# Fitting a minibinder to a bacterial hydrolase

This site on a bacterial hydrolase mixes oily side chains with charged groups and exposed backbone. A binder must cover the nonpolar surface without stranding polar groups away from water. The starting design is a helical minibinder of 63 residues. All structures and outcomes here come from a structural model, so they are plausible but untested by experiment.

Target sequence: MSRIKEKFWLDSGSAALVIIDAQEKLAPAMDTALYQQLLLNSELLIEGFQAMNLPIIATEQYPKGLGNTVPELKRGTDQACIEKVAFSCCGEENFVAALEKTGARQVVITGMETHVCVFQTVLDLLDRGYVVHLVRDAVASRFVSDYENAISTAARAGAVITTTEMALFQLVKVAGGDAFKTVSKLVRRRTP

Starting binder: MESLAERAVRELEELVEEQLGEPRASALTFFLEIVQALLAKGLDEAEIERDVREVIRDARESR

Predicted starting complex, target first:
């Protein structure tokens, strides 16, 4: 793999989706516009990863207080749903073990809050040698300023700042196959 | 006038201060921040009160 692709590549043999803390009680506290795009785009990523038989890991922060993953994204919990009290997912050993079990070296990150659990997880995964794709249109915070700063700092740290459509088409790579047809259908749900 | 939800959240604040340094303190602090944001938005006050009371009870019983 070339040096550029090594840093920026998503490959269907090496990628896992992580859905961080997309929970019932957390969702209404988020900026409305950021949350609405997070909801749609995370659903697209879940469906795309499922269609390509790729690993999906969800986390739930303190679900006794913050509830479970929102109904719209519940399918993202089918393979694994890890409870945690640490902000970083890597502070929960069950998450680390679940991710290692996938064999993935590339992690596609969604969820909330962008500047808290998401950001700290991005840093920990980068330190662990993963290629990290932070999906900027599938993450949310209570305040847009915190969201924007987290994206900027994550980019400086070495995360690939991406979008839902970029990630899905990088995984597909070619037009005309079944995966492409599936992704093409999914992305049409994003109205211009 | 302090609503029932506001009173419950204030009691949660006191509990969080009591439990600083304990393993679950970060989760309780984060939950407090979220319910404060929900309350400020005026969303679902009865549900906020119930959730906060349940969390307080669970935290005290787990000691």
């Amino acid at each position: 793999m070339s040096r550029i692709k090594e840093k920026f590549w998503l490959d269907s043999g090496s990628a896992a989706l992580v859905i961080i803390d997309a929970q019932e009680k957390l969702a209404p506290a988020m900026d409305t516009a950021l949350y609405q795009q997070l909801l749609l785009n995370s659903e697209l990523l879940i469906e795309g990863f499922q269609a390509m038989n790729l690993p999906i890991i969800a986390t739930e922060q303190y679900p006794k207080g913050l509830g479970n993953t929102v109904p719209e994204l519940k399918r993202g919990t089918d393979q694994a749903c890890i409870e945690k009290v640490a902000f970083s997912c890597c502070g929960e050993e069950n998450f680390v073990a679940a991710l290692e079990k996938t064999g993935a070296r590339q992690v596609v990150i969604t969820g909330m809050e962008t500047h808290v659990c998401v950001f700290q997880t991005v840093l920990d995964l980068l330190d662990r040698g993963y290629v990290v794709h932070l999906v900027r249109d599938a993450v949310a915070s209570r305040f847009v300023s915190d969201y924007e700063n987290a994206i900027s700092t994550a980019a400086r740290a070495g995360a690939v700042i991406t979008t839902t459509e970029m990630a899905l088409f990088q995984l597909v790579k070619v037009a005309g196959g079944d995966a492409f047809k599936t992704v093409s259908k999914l992305v049409r749900r994003r109205t211009p | 006038m302090e609503s029932l939800a506001e009173r419950a959240v204030r009691e949660l604040e006191e509990l969080v201060e009591e439990q600083l340094g304990e393993p679950r303190a970060s989760a309780l602090t984060f939950f407090l921040e979220i319910v404060q944001a929900l309350l400020a938005k005026g969303l679902d006050e009865a549900e906020i009160e119930r959730d906060v009371r349940e969390v307080i009870r669970d935290a005290r019983e787990s000691r």

Each candidate mutates the best design so far and is compared with it.

## 1. K41I

What happens when isoleucine replaces the binder's K41?

Prediction: The mutation is harmful and is dropped. From helix 2, K41 hydrogen-bonds to the target backbone at P28, A29 and M30. Isoleucine's side chain cannot do this, which may explain why the candidate has no reliable placement.

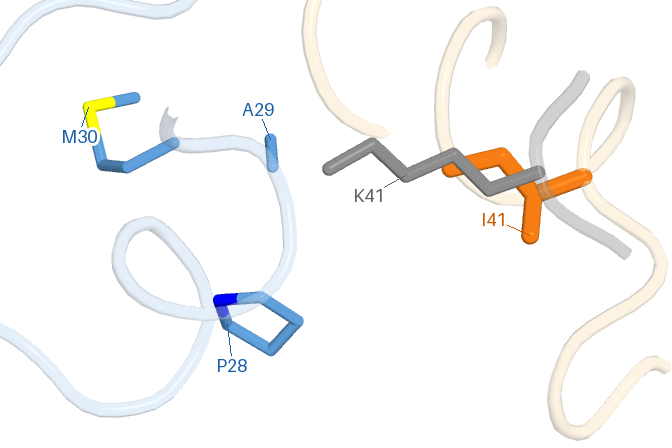
K41I beside target P28, A29 and M30, with the old side chain gray, the new one orange and target residues blue. These views use one predicted model apiece and draw its polar contacts as dashes; the text counts only contacts that most of the models share.

## 2. A27I

Does a larger side chain at binder position 27 matter?

Prediction: A27I is harmless but brings no gain, so alanine stays. Both residues touch target Y62 and V85. Binder I34 gains contact with target R142, but binder S26 and F30 lose contacts, so the changes may cancel.

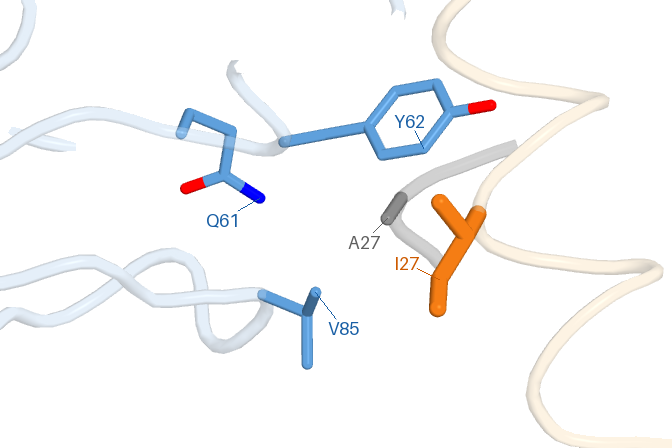
A27I with target Q61, Y62 and V85.

## 3. R24L/A37H

How does R24L/A37H, on helix 2, fare?

Prediction: It ranks higher and is carried forward. Binder L24 rests against target Y62, whereas arginine has no lasting partner. Binder H37 turns alanine's glancing contacts into packing with target A29, R142 and F143, plus a hydrogen bond to the A29 backbone. A few contacts disappear elsewhere, and either mutation could supply the gain.

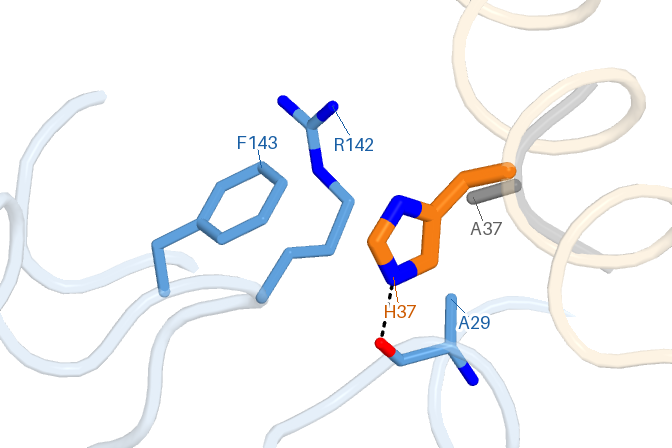
A37H with target A29, R142 and F143.

## 4. D58W

What follows from placing tryptophan at binder position 58?

Prediction: D58W brings a large loss. On helix 3, D58 forms a salt bridge with target K64. Tryptophan removes the charge and adds bulk, either of which might account for the candidate's uncertain placement.

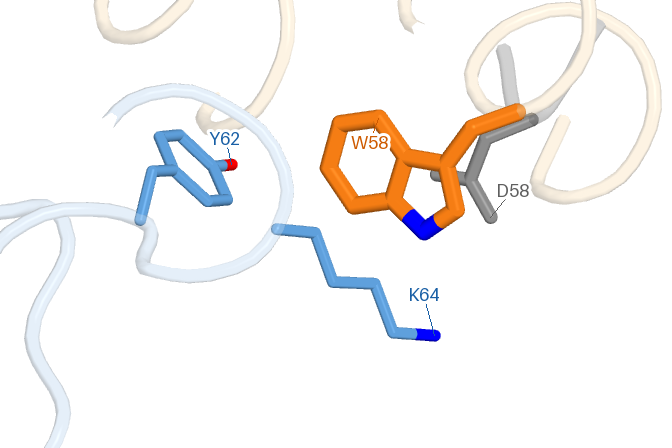
D58W with target Y62 and K64.

## 5. L24W/A27E

Where does L24W/A27E rank?

Prediction: It ranks lower. Binder W24 loses leucine's hold on target Y62, while binder E27 still touches target Y62 and V85. Lost packing or a charge against nonpolar surface could be responsible.

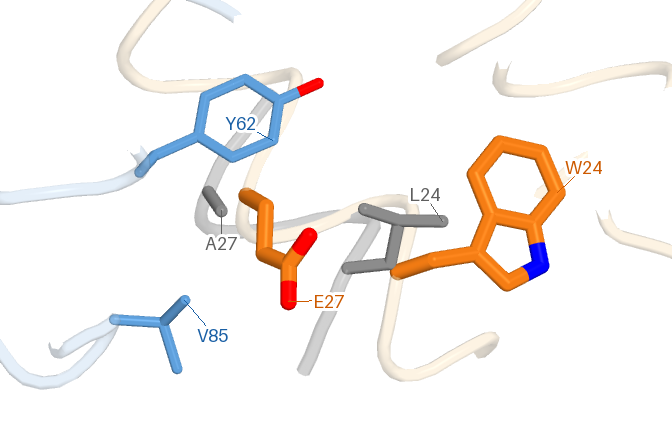
L24W/A27E with target Y62 and V85.

## 6. D51A/D58R

What is the effect of replacing two helix 3 aspartates through D51A/D58R?

Prediction: The candidate is expected to bind far more weakly. Binder D51 and D58 pair with target K25 and K64, respectively. With both acids gone, no convincing complex emerges, and arginine may also repel the nearby lysine.

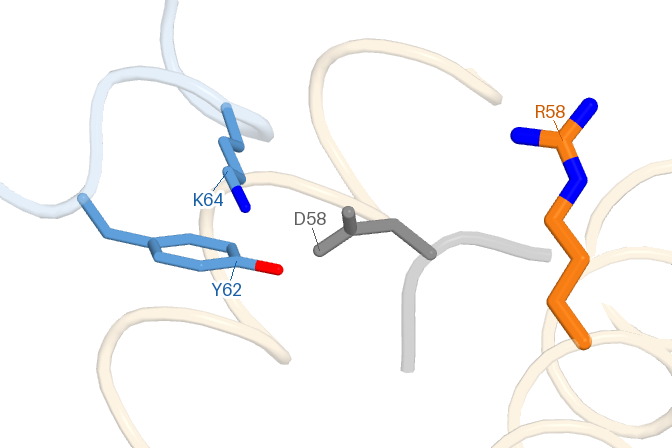
D58R, overlaid on the earlier design's pose, with target Y62 and K64.

## 7. L24Y/D51E

How does the binder respond to L24Y/D51E?

Prediction: The pair is very harmful. Beforehand, binder L24 meets target Y62 and binder D51 pairs with target K25; afterward, the binding arrangement is uncertain. Charge is preserved, so size or shape may be at fault at either position.

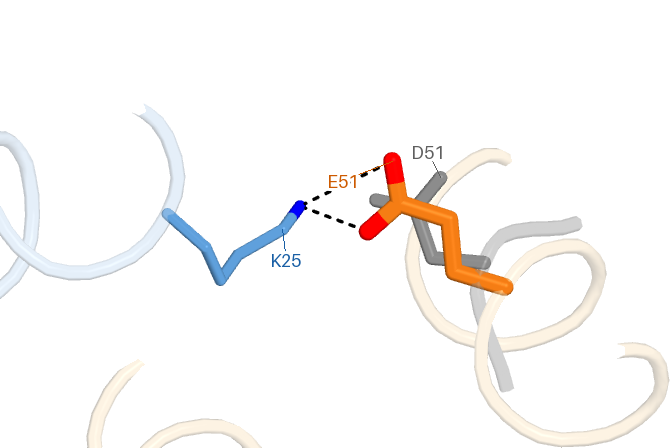
D51E with target K25.

## 8. F31L/D51E

What if D51E comes with F31L instead?

Prediction: This is a loss, so neither mutation is kept. Binder L31 retains phenylalanine's contacts with target G65 and L66, and binder E51 still bridges to target K25. However, binder I34 loses target L66, K41 loses its hydrogen bond to target P28, and D58 loses its salt bridge, suggesting a wider shift in fit.

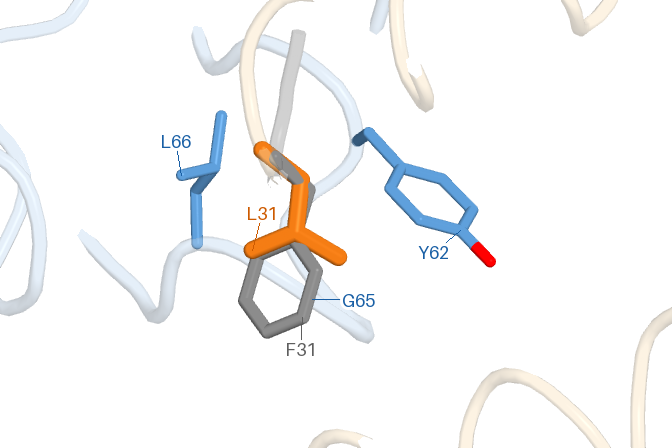
F31L with target Y62, G65 and L66.

## 9. L28Y/F30N

What does added polarity from L28Y/F30N do on helix 2?

Prediction: The candidate ranks far lower. In the best design so far, L28 lies against target Y62, and F30 nestles among target L66, F87 and V116. The mutant cannot be placed reliably. Small, polar asparagine probably fills that pocket poorly, though L28Y may contribute.

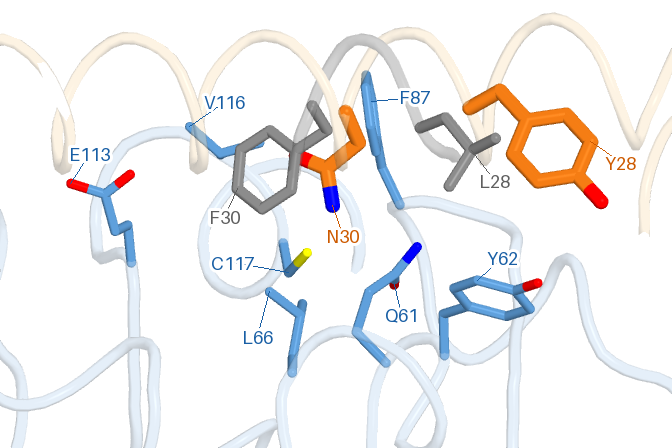
L28Y/F30N with target residues including Y62, L66, F87 and V116.

## 10. L38G/D58G

How does removing two side chains with L38G/D58G turn out?

Prediction: Binding is modelled as weaker. Binder G38 gives up leucine's packing against target P28 and A29. Binder G58 makes a backbone hydrogen bond to target Y62 but lacks the salt bridge to target K64. Glycines may also loosen both helices.

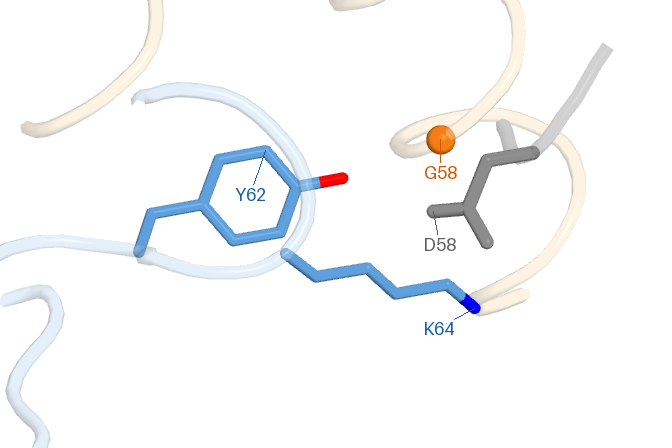
D58G with target Y62 and K64.

## 11. F30Y

Does adding a hydroxyl through F30Y make a difference?

Prediction: It is helpful and joins the best design so far. Binder Y30 keeps the ring's contacts with target L66, F87 and V116, adds target L26, and hydrogen-bonds to target E113. Tyrosine seems to suit an oily pocket that also offers an acidic partner.

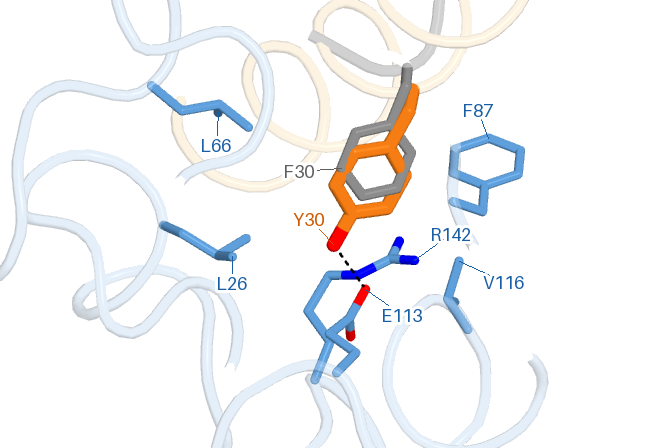
F30Y with target residues including L26, L66, F87 and E113.

## 12. P23V

What comes of P23V, in the loop before helix 2?

Prediction: It ranks lower, so proline stays. Valine packs against target V85, which proline only grazes. Yet binder L24 and D58 lose interactions with target Y62, and D58 stops packing against target K64. Proline's rigidity may help position the surrounding interface.

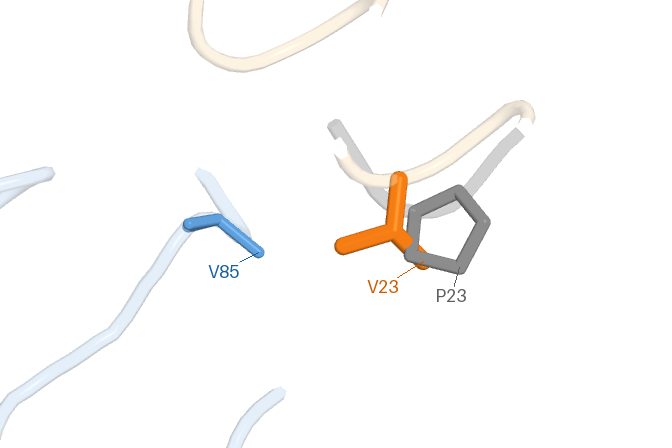
P23V with target V85.

## 13. V16T/S26P

How does V16T/S26P compare?

Prediction: It is a gain, and both mutations are kept. Binder P26 settles against target F87, which serine only brushes, and proline is often tolerated near a helix's start. Binder position 16, on helix 1, has no persistent target contact either way. S26P is the likelier contributor, but its effect is not isolated.

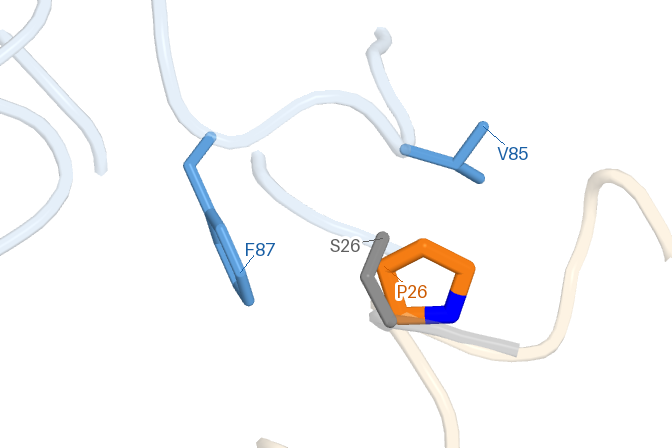
S26P with target V85 and F87.

## 14. E54A/A59V

What does E54A/A59V do on helix 3?

Prediction: The candidate is expected to bind more tightly and is carried forward. Binder A54 loses glutamate's faint contact with target K64, binder V59 just reaches target Y62, and binder D58 stops packing on that ring. These contacts do not explain the gain.

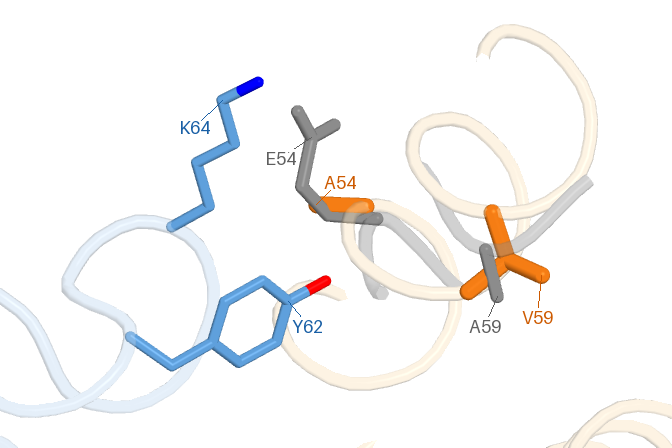
E54A/A59V with target Y62 and K64.

## 15. L43V

Does shortening a binder loop residue with L43V matter?

Prediction: The effect is about neutral, and leucine stays. Binder L43 only skims target P28, and valine makes no lasting contact, so there is probably little to lose.

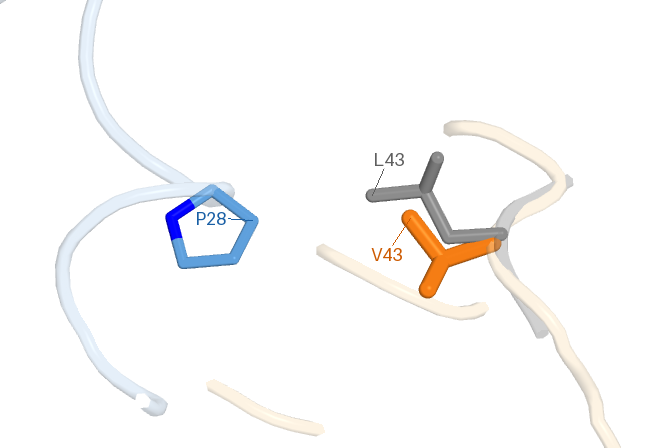
L43V with target P28.

## What this target wants

The best design overall is candidate 14, carrying V16T/R24L/S26P/F30Y/A37H/E54A/A59V. It ranks far higher than the start, and its interface is predicted with confidence.

Final binder: MESLAERAVRELEELTEEQLGEPLAPALTYFLEIVQHLLAKGLDEAEIERDVRAVIRDVRESR

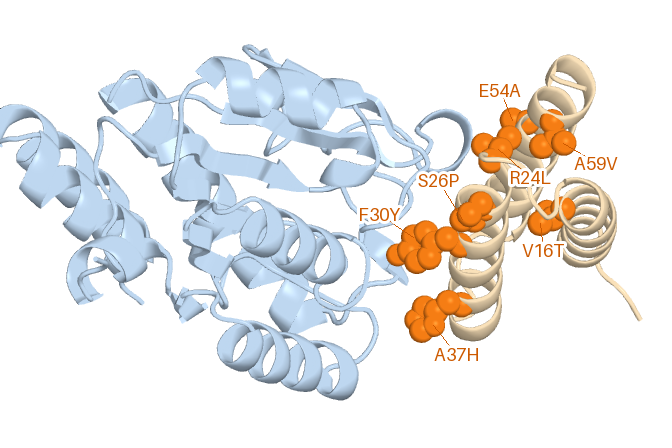
The final complex, with the target pale blue, the binder pale orange and side chains that differ from the start as orange spheres.

The predictions favor a largely nonpolar face on binder helix 2. At its center, Y30 packs against target L26, L66 and F87 while bonding to target E113, with binder F31 and I34 alongside. Binder L24, A27 and L28 cover target Y62, and binder P26 meets target F87. Around target P28 and A29, the favored binder residues are a nonpolar L38 and the hydrogen-bond donors H37 and K41.

On helix 3, the predictions favor acids: E47 and D51 facing target K25, and D58 facing target K64. They argue against replacing binder D58, K41 or P23. Less certainly, because these mutations come in pairs, they disfavor aromatics at binder position 24, a small polar residue at 30, changes to D51 and glycines in the contacting helices.